The antibody Fv covered a mixed surface on a Pseudomonadota glutathione peroxidase: a short helix bearing a glutamate, a hydrophobic patch between that helix and the neighbouring strands, and a rim of loops rich in proline, histidine and basic residues. All structures described here, and all gains, losses and neutral effects, were computational estimates rather than measurements.

Target sequence: MSQDTPPDRLANDPRSPFHDPAALERGIGVRFNGVERHNVEEYCVSEGWVRVPVGKSLDRRGNPMTVKVNGTVEVWYLS

Starting design: VH: QVQLVQSGAEVKKPGASVKVSCKAFGYKLTSYDIHWVRQAPGQGLEWVGWIIPLDGDTNYAQKFQGRVTMTRDTSISTAYMELSRLRSDDTAVYYCARENEFLGFFDIWGQGTMVTVSS VL: DIQMTQSPSSVSASVGDRVTIACRASESVDEFLNWYQQRPGKAPQLLIYAARYVKSGVPSRFSGSGSGTDFTLTINSLQPEDFATYYCQQRRYLSSTFGGGTKLEIK

Here is the predicted structure of the unmutated complex.
Amino acid sequence: MSQDTPPDRLANDPRSPFHDPAALERGIGVRFNGVERHNVEEYCVSEGWVRVPVGKSLDRRGNPMTVKVNGTVEVWYLS
Amino acid sequence: QVQLVQSGAEVKKPGASVKVSCKAFGYKLTSYDIHWVRQAPGQGLEWVGWIIPLDGDTNYAQKFQGRVTMTRDTSISTAYMELSRLRSDDTAVYYCARENEFLGFFDIWGQGTMVTVSS
Amino acid sequence: DIQMTQSPSSVSASVGDRVTIACRASESVDEFLNWYQQRPGKAPQLLIYAARYVKSGVPSRFSGSGSGTDFTLTINSLQPEDFATYYCQQRRYLSSTFGGGTKLEIK
């Protein structure tokens, strides 16, 4: 149940204190406001936000142009 | 078990097109990105591009822009790569690979599809 | 495109040796650098991601280091199964680039 649920907060950036390689290696699915999303750089379920790149053409990785968007976050392991 | 199974080997003439399929088993195709990578005989790996199966968005290496088209059919869990105006130096094994989007590595690779372009 | 240069292109070594393989990027890729192993006739397999994290299930004799433009894969105490070709891959931007490969052969 909670043991097989992704952490409350995870970040893609390996320099973040919320970077958890073991969790991330399993793959994380994200649903934001009821819609599945890709390109989520960081999320927090309890605080209700995702961090996403500004504009699709900017970056899928570590691009400094990101924004937090508040909403309902659901996460699950892909494996 | 999780795997990517690719279509069989192809022999083509210069100027033709080839369409390689990559079928996902044991996971939901739309949960991961799909990359295509090729390897000419005795040579290194060359990135061709990616597709996001969830929405169909793509990005191609500059070298292939205008000759490659990546698509998917989520109803049969399959991604495709089509390469047109083939020439002899397109002879290679073509791999599909899924990407862990959070970590940016290719964790599952297809078995590869040999495409031979000969006159 | 970011160019990735691997050196050496090949290396001969004996079981038990320590081998170091270098990868250099034409511009900074921060820590977004992966290492793959490819055995003859097989698809590549991931060893190291984000420059230094060893993928689960990969033997601890493999390690990675570096950031920015200069990266190193180290294999301590080579085993017979380690004779293969190794590739670095940058994955920082919307695209990706592989190094030219390093073939590790038995001496």
């Amino acid at each position: 149940m909670s043991q097989d649920t992704p952490p409350d907060r995870l970040a893609n950036d390996p320099r973040s204190p919320f970077h958890d390689p073991a969790a991330l290696e399993r793959g994380i699915g994200v649903r934001f406001n009821g819609v599945e999303r890709h390109n989520v750089e960081e999320y927090c379920v309890s605080e209700g936000w995702v961090r996403v790149p500004v504009g699709k053409s900017l970056d899928r990785r570590g691009n400094p142009m990101t924004v937090k968007v508040n909403g309902t976050v659901e996460v699950w392991y892909l494996s | 078990q999780v795997q990517l199974v690719q279509s069989g080997a192809e022999v083509k003439k210069p100027g033709a097109s080839v369409k390689v399929s990559c079928k996902a088993f044991g996971y939901k195709l739309t949960s991961y990105d799909i990359h295509w990578v090729r390897q000419a005989p005795g040579q290194g790996l060359e990135w061709v591009g990616w597709i996001i199966p969830l929405d169909g968005d793509t990005n191609y290496a500059q070298k292939f822009q205008g000759r490659v088209t990546m698509t998917r059919d989520t109803s049969i869990s399959t991604a495709y790569m089509e390469l047109s105006r083939l020439r002899s130096d397109d002879t290679a094994v073509y791999y599909c690979a899924r990407e862990n989007e959070f970590l940016g590595f290719f964790d599952i690779w297809g078995q590869g599809t040999m495409v031979t372009v000969s006159s | 495109d970011i160019q990735m240069t691997q050196s050496p292109s090949s290396v001969s070594a004996s079981v038990g040796d320590r081998v170091t393989i270098a990868c250099r990027a034409s511009e900074s890729v921060d820590e977004f650098l992966n290492w793959y192993q490819q055995r003859p006739g097989k698809a590549p397999q991931l060893l190291i991601y984000a420059a230094r994290y060893v993928k689960s299930g990969v033997p601890s004799r493999f390690s990675g280091s570096g950031s920015g433009t200069d990266f190193t894969l180290t294999i301590n105490s080579l085993q017979p199964e380690d004779f293969a070709t190794y590739y670095c891959q940058q994955r920082r931007y919307l695209s990706s680039t592989f190094g030219g490969g390093t073939k590790l052969e038995i001496k």

Binder residues carry H: or L: for the heavy or light chain, and target residues have no prefix. Numbering is sequential along each chain and follows no antibody scheme.

At the start, H:Phe102 lay on the patch around Leu24, Ile28 and Val40. CDR-H1 and CDR-H2 covered Glu36, His38 and Leu78, while the light chain met Pro14, Pro21 and Glu25. Each round was compared with the reference, the best design up to that point.

## Round 1: CDR-H2 and CDR-L3

The sequence containing H:Ile52Thr and L:Arg91Asn was predicted to bind far more loosely than the start, which remained the reference. H:Ile52 had rested against His38, whereas L:Arg91 had no stable target contact. The variant could not be placed reliably on the target, so its contacts offered no explanation.

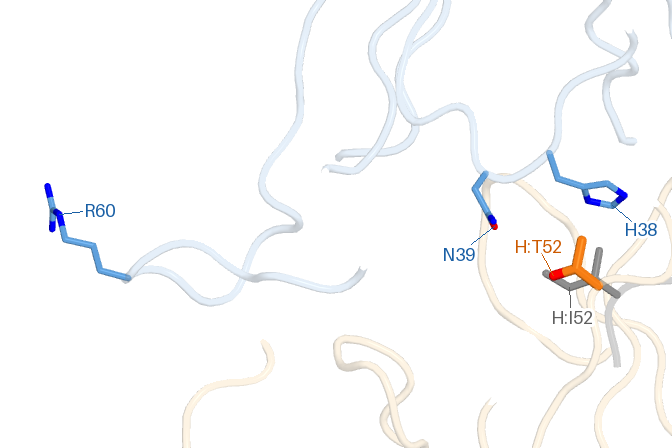
H:Ile52Thr is shown with the old side chain in gray, the new one in orange, and target residues His38, Asn39 and Arg60 in blue. Each close-up shows one of several predicted models, with close polar atoms joined by dashes; some don't hold up in repeat predictions, and the text doesn't count them.

## Round 2: H:Gly104

Taken on its own, H:Gly104Arg appeared to favor predicted binding strongly, and it entered the reference. The glycine had made no lasting contact, but arginine formed a salt bridge with Glu41. Pairing with this carboxylate probably drove the gain. Elsewhere, L:Lys55 gained a salt bridge to Glu25 and L:Tyr93 a hydrogen bond to the Gly55 backbone, while H:Glu101 lost its bond to His38.

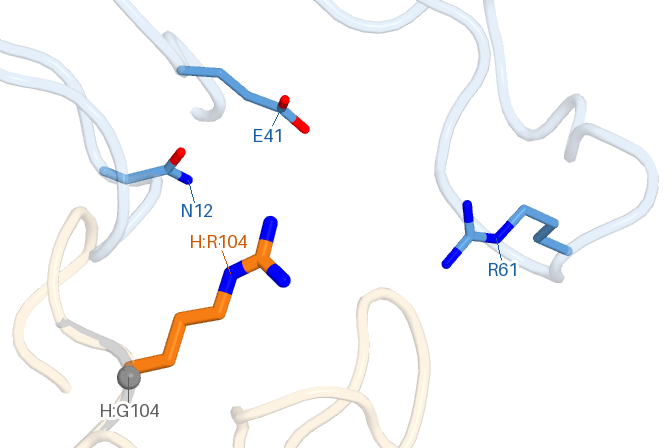
H:Gly104Arg is shown with target residues Asn12, Glu41 and Arg61.

## Round 3: CDR-L1 and CDR-L2

Set against the reference, the variant with L:Glu31Leu and L:Tyr53Phe had superior computed binding, and both substitutions were kept. Leucine packed against Pro14 and Arg15, which the glutamate had only grazed. Phenylalanine retained the tyrosine's contacts with His19 and Pro21 and added Pro14, while L:Asp30 gained a hydrogen bond to Asn63. Nonpolar side chains plausibly suited the proline ring, though neither substitution was tested alone.

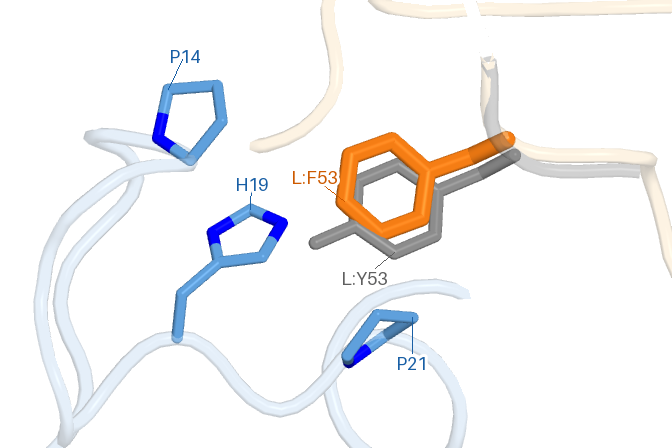
L:Tyr53Phe is shown with target residues Pro14, His19 and Pro21.

## Round 4: CDR-H3 and CDR-L1

The prediction was that H:Leu103Asp, L:Asp30Phe and L:Leu31Tyr together weakened binding greatly, so they were dropped. H:Asp103 still touched Leu24 but lost Glu25, whose negative charge may have repelled it. L:Phe30 lay against Asn63, giving up a hydrogen bond to it and a salt bridge to Arg15. L:Tyr31 kept Pro14 but also lost Arg15. Any of these changes could have contributed.

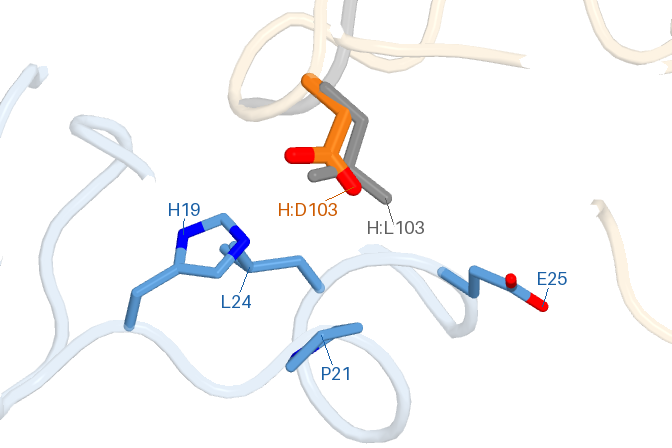
H:Leu103Asp is shown with target residues His19, Pro21, Leu24 and Glu25.

## Round 5: H:Tyr32

The sequence containing H:Tyr32Thr bound far more loosely in the model and was set aside. The tyrosine had packed against Leu78, whereas threonine only brushed Leu78 and His38. The shorter side chain probably could not cover the leucine, and a salt bridge gained between H:Asp57 and Lys56 did not compensate.

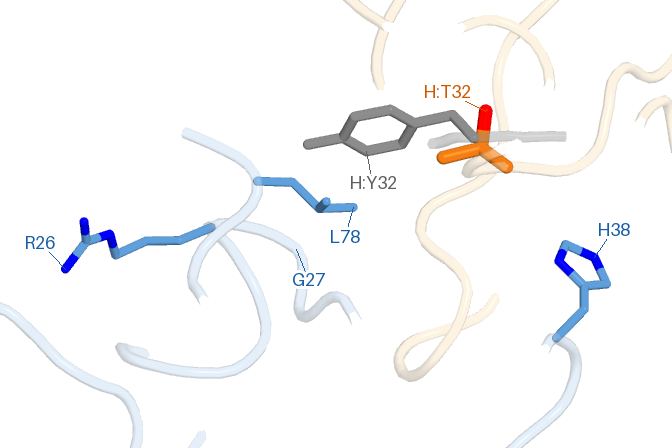
H:Tyr32Thr is shown with target residues Arg26, Gly27, His38 and Leu78.

## Round 6: L:Tyr49

By itself, L:Tyr49Leu appeared to disfavor modelled binding strongly, and the tyrosine stayed. This framework residue had both lain against Glu25 and hydrogen-bonded to it, while leucine made no persistent target contact. The site seemed to need the reach of the ring, its hydroxyl, or both.

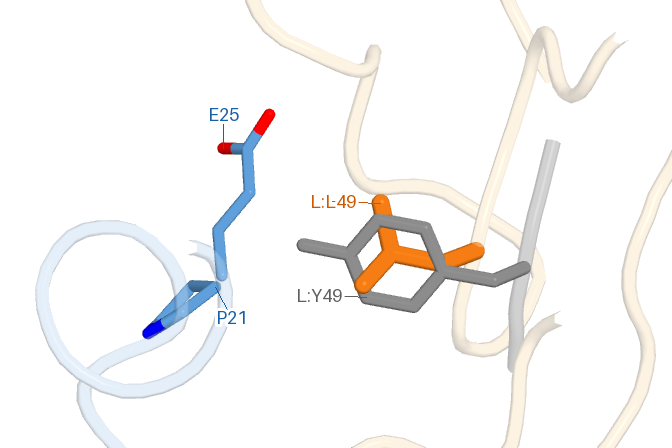
L:Tyr49Leu is shown with target residues Pro21 and Glu25.

## Round 7: CDR-H3, CDR-L2 and CDR-L3

Compared with the reference, the variant carrying H:Phe102Met, L:Val54Phe and L:Arg92Leu showed inferior predicted binding and was not kept. Methionine held on to Asn12, Leu24 and Ile28 but lost Val30, Val40 and Tyr43. The two light-chain positions kept their earlier contacts, although L:Tyr49 came away from Glu25. Poorer filling of the hydrophobic patch was a likely cause, but it was not isolated.

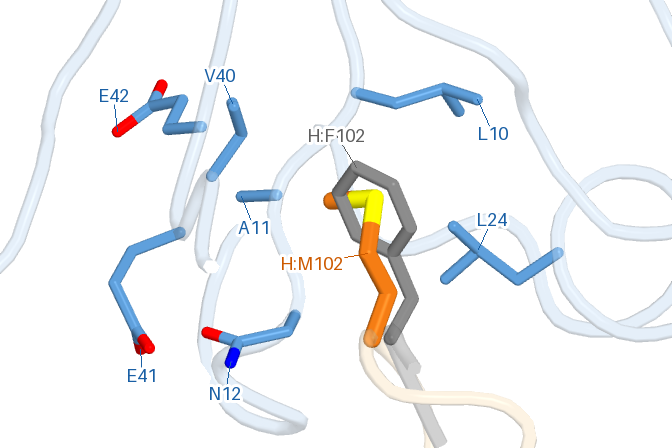
H:Phe102Met is shown with target residues including Asn12, Leu24 and Val40.

## Round 8: L:Asp30

The estimate was that L:Asp30Tyr left binding about unchanged, so the reference kept aspartate. Tyrosine gave up the salt bridge to Arg15 and the hydrogen bond to Asn63. In exchange it hydrogen-bonded to Asp13 and spread across Asp13, Arg15, Arg61 and Asn63. Broader packing apparently offset the lost charge pair.

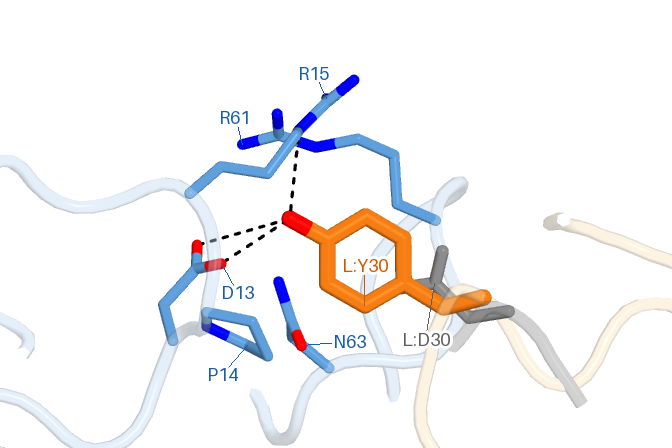
L:Asp30Tyr is shown with target residues Asp13, Pro14, Arg15, Arg61 and Asn63.

## Round 9: CDR-L2 and CDR-L3

The sequence containing L:Phe53Val, L:Tyr93Val and L:Leu94Trp was predicted to bind about as tightly as the reference, which stood. L:Val53 kept only Pro21, and L:Val93 lost the tyrosine's packing across Pro53, Lys56, Leu58 and Pro64 and its bond to Gly55. L:Trp94, however, extended from Lys56 to Pro53 and Pro64 and hydrogen-bonded to the Lys56 backbone. The indole may have made up for the two rings removed.

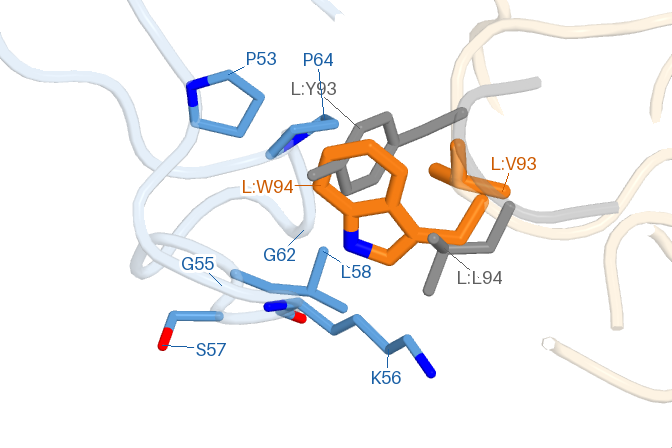
L:Leu94Trp and L:Tyr93Val are shown with target residues including Pro53, Lys56, Leu58 and Pro64.

## Round 10: CDR-H2, light framework and CDR-L3

Taken together, H:Leu54Phe, L:Tyr49Asp and L:Tyr93Phe appeared to disfavor computed binding heavily and were discarded. The original residues had contacted Glu36, Glu25 and the region around Lys56, respectively. No dependable pose emerged for the variant. An aspartate facing Glu25 could have been repulsive, but that remained conjecture.

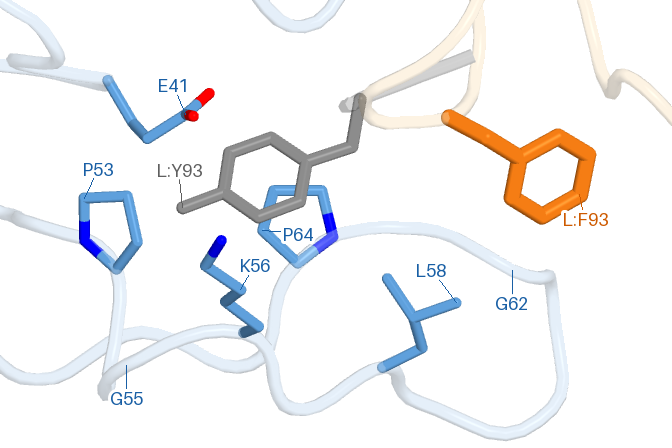
L:Tyr93Phe, with the variant laid onto the earlier design's pose, is shown with target residues including Pro53, Gly55, Lys56 and Pro64.

## Round 11: H:Arg104

The H:Arg104Gly variant was set against the reference, and its predicted binding was inferior, so arginine stayed. Returning to glycine removed the Glu41 salt bridge and left the position without a steady partner. The loss was less pronounced than the gain in round 2, but it supported the same reading in a different background.

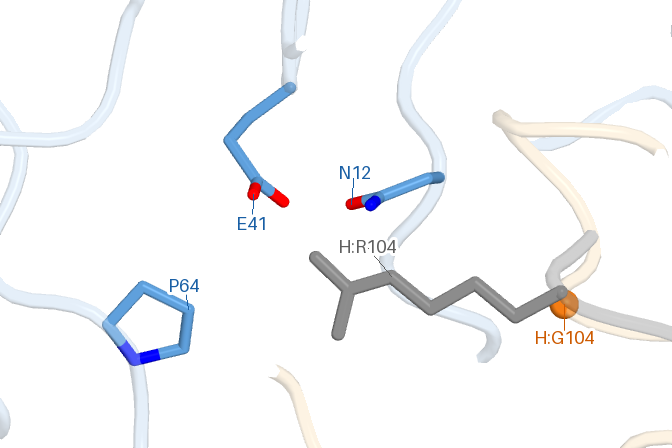
H:Arg104Gly is shown with target residues Asn12, Glu41 and Pro64.

## Round 12: CDR-L1, light framework and CDR-L2

The model suggested that L:Asp30Arg, L:Tyr49Ile and L:Ala50Leu weakened binding sharply, and none was retained. L:Arg30 formed a salt bridge with Asp13 in place of Arg15 and kept the Asn63 hydrogen bond. L:Leu50 touched Pro14, as alanine had. L:Ile49 scarcely reached Glu25, which made it the leading suspect given round 6, though the other substitutions could not be cleared.

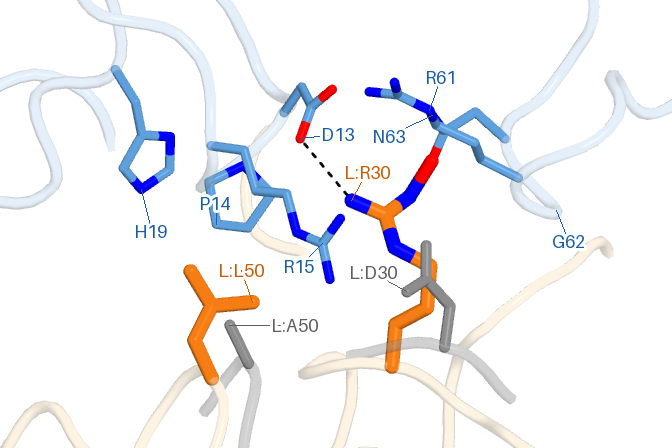
L:Asp30Arg and L:Ala50Leu are shown with target residues including Asp13, Pro14, Arg15 and Asn63.

## Round 13: L:Phe32

The sequence containing L:Phe32Trp was predicted to bind more tightly and became the reference. Phenylalanine had made only glancing contact with Asn63. Tryptophan hydrogen-bonded to it and packed against Asn12 and Pro14, so a larger ring with an NH donor seemed to suit this partly polar site. Nearby, L:Ser28 gained a hydrogen bond to the Arg61 backbone, and L:Asp30 settled against Arg61.

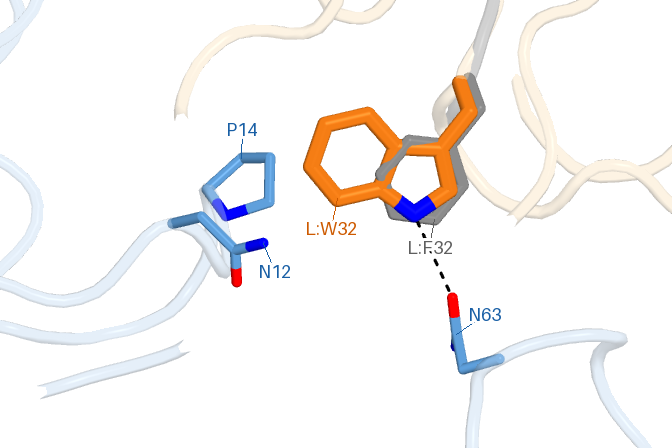
L:Phe32Trp is shown with target residues Asn12, Pro14 and Asn63.

## Round 14: CDR-H1

As a group, H:Lys28Arg, H:Ser31Ala and H:Asp33Ser appeared to favor predicted binding, and all were carried forward. Arginine preserved the salt bridge to Glu36, and alanine the packing against Leu78. H:Ser33 lost the aspartate's hydrogen bond to His38, and some contacts elsewhere also lapsed. The contacts therefore did not explain the gain.

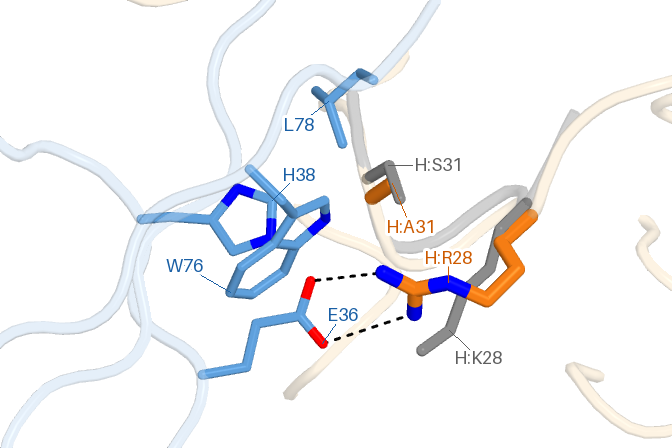
H:Ser31Ala and H:Lys28Arg are shown with target residues Glu36, His38, Trp76 and Leu78.

## Round 15: CDR-L1 and CDR-L2

The variant with L:Ser28Trp and L:Val54Arg was indistinguishable from the reference in computed binding and was not adopted. Tryptophan traded a hydrogen bond to the Arg61 backbone for packing against that residue, and L:Asp30 gained a salt bridge to it. L:Arg54, like valine, only skimmed Glu25, so its charge found no evident partner on the target.

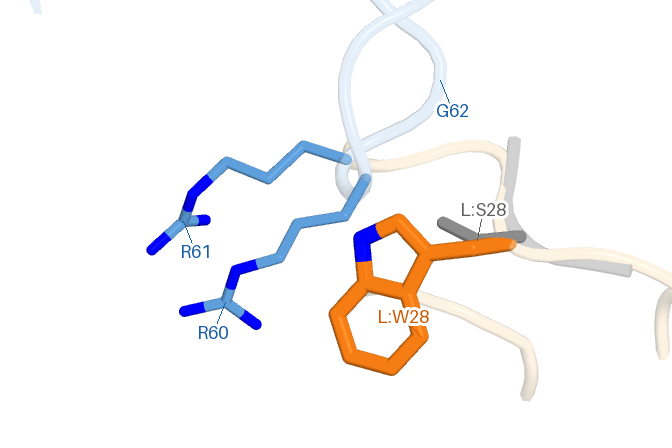
L:Ser28Trp is shown with target residues Arg60, Arg61 and Gly62.

## Round 16: H:Ile52

By the model's estimate, H:Ile52Asn left binding essentially unchanged, and isoleucine stayed. Asparagine kept the packing against His38 and added a hydrogen bond to it. H:Leu54 gained contact with Arg37, while H:Asn100 lost its bond to the Glu25 backbone. The new hydrogen bond may only have repaid the cost of removing water from the amide.

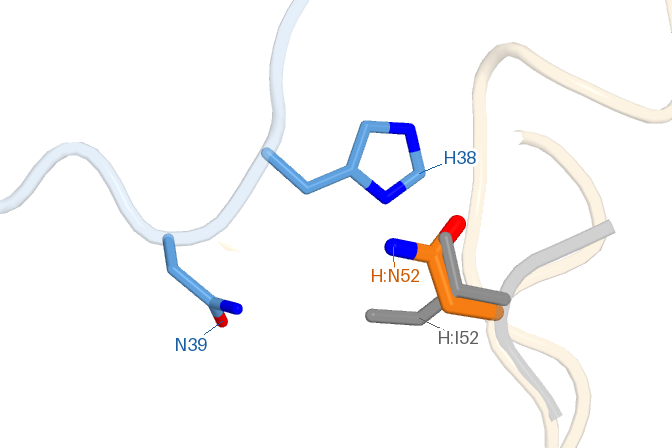
H:Ile52Asn is shown with target residues His38 and Asn39.

## Round 17: CDR-H1, CDR-H3 and CDR-L1

The sequence containing H:Ser33Lys, H:Asn100His and L:Val29Glu was computed to bind far more loosely and was dropped. H:Lys33 gained a hydrogen bond to Asn39 and L:Glu29 a salt bridge to Arg61, but L:Ser28 and L:Asp30 lost their hold on Arg61. H:Asn100 had bonded to the backbones of both Leu24 and Glu25, whereas histidine engaged only Glu25. The new polar pairs apparently counted for less than the arrangements disturbed.

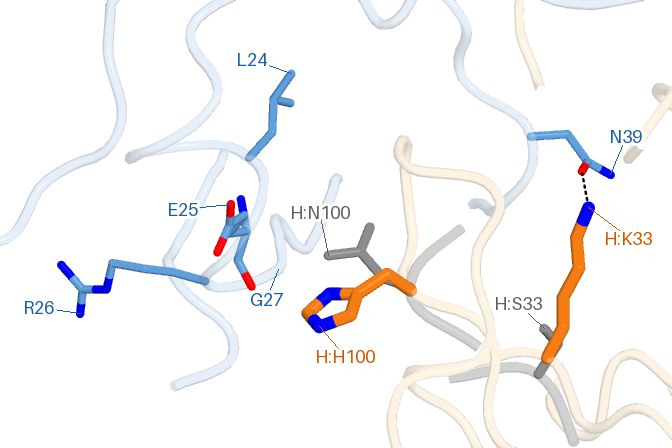
H:Asn100His and H:Ser33Lys are shown with target residues including Leu24, Glu25 and Asn39.

## Round 18: CDR-H1, CDR-H3 and CDR-L2

In combination, H:Tyr32Phe, H:Asn100Tyr and L:Phe53Tyr appeared to disfavor predicted binding strongly, and the reference held. H:Phe32 still covered Leu78, but L:Tyr53 kept only Pro21, losing Pro14 and His19. H:Tyr100, like histidine before it, lost the bond to the Leu24 backbone. A ring may have fitted poorly against the helix, though neither round isolated that position.

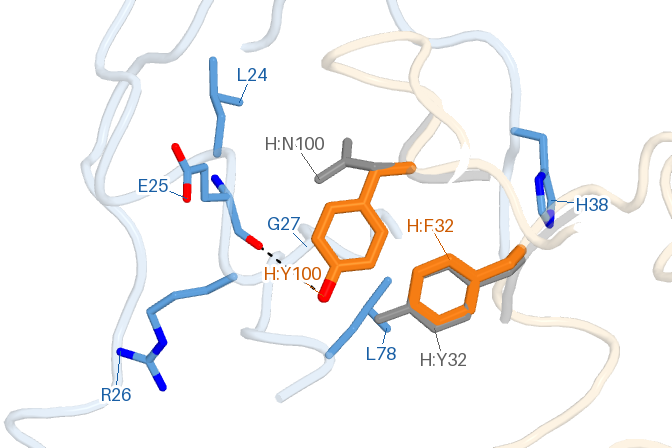
H:Asn100Tyr and H:Tyr32Phe are shown with target residues including Leu24, Glu25, His38 and Leu78.

## The resulting design

The best design overall was the reference established in round 14, with predicted binding far better than the start. It carried H:Lys28Arg, H:Ser31Ala, H:Asp33Ser, H:Gly104Arg, L:Glu31Leu, L:Phe32Trp and L:Tyr53Phe.

Final design: VH: QVQLVQSGAEVKKPGASVKVSCKAFGYRLTAYSIHWVRQAPGQGLEWVGWIIPLDGDTNYAQKFQGRVTMTRDTSISTAYMELSRLRSDDTAVYYCARENEFLRFFDIWGQGTMVTVSS VL: DIQMTQSPSSVSASVGDRVTIACRASESVDLWLNWYQQRPGKAPQLLIYAARFVKSGVPSRFSGSGSGTDFTLTINSLQPEDFATYYCQQRRYLSSTFGGGTKLEIK

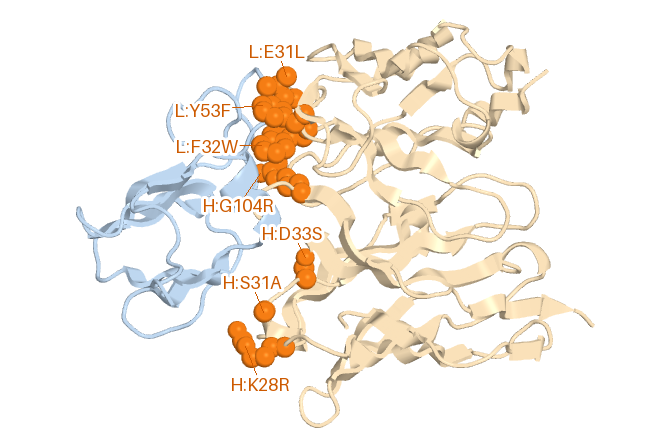
The whole final complex is shown with the target in pale blue, the binder in pale orange, and the side chains that differ from the start as orange spheres.

On the evidence of single substitutions, the predictions favored arginine at H:104 to pair with Glu41, tyrosine at L:49 to engage Glu25, an aromatic ring at H:32 over Leu78, and tryptophan at L:32 among Asn12, Pro14 and Asn63. Less certainly, grouped substitutions pointed to phenylalanine at H:102 on the hydrophobic patch, leucine at H:103 and a compact asparagine at H:100 along the helix, and nonpolar side chains at L:31 and L:53 around Pro14.

The predictions tolerated tyrosine at L:30, asparagine at H:52 and, within combinations, tryptophan at L:28 or L:94, though their new contacts brought no net gain. They argued against shortening H:Tyr32, removing H:Arg104 or putting an aliphatic residue at L:49. More tentatively, they favored avoiding rings at H:100 and keeping acidic side chains away from Glu25.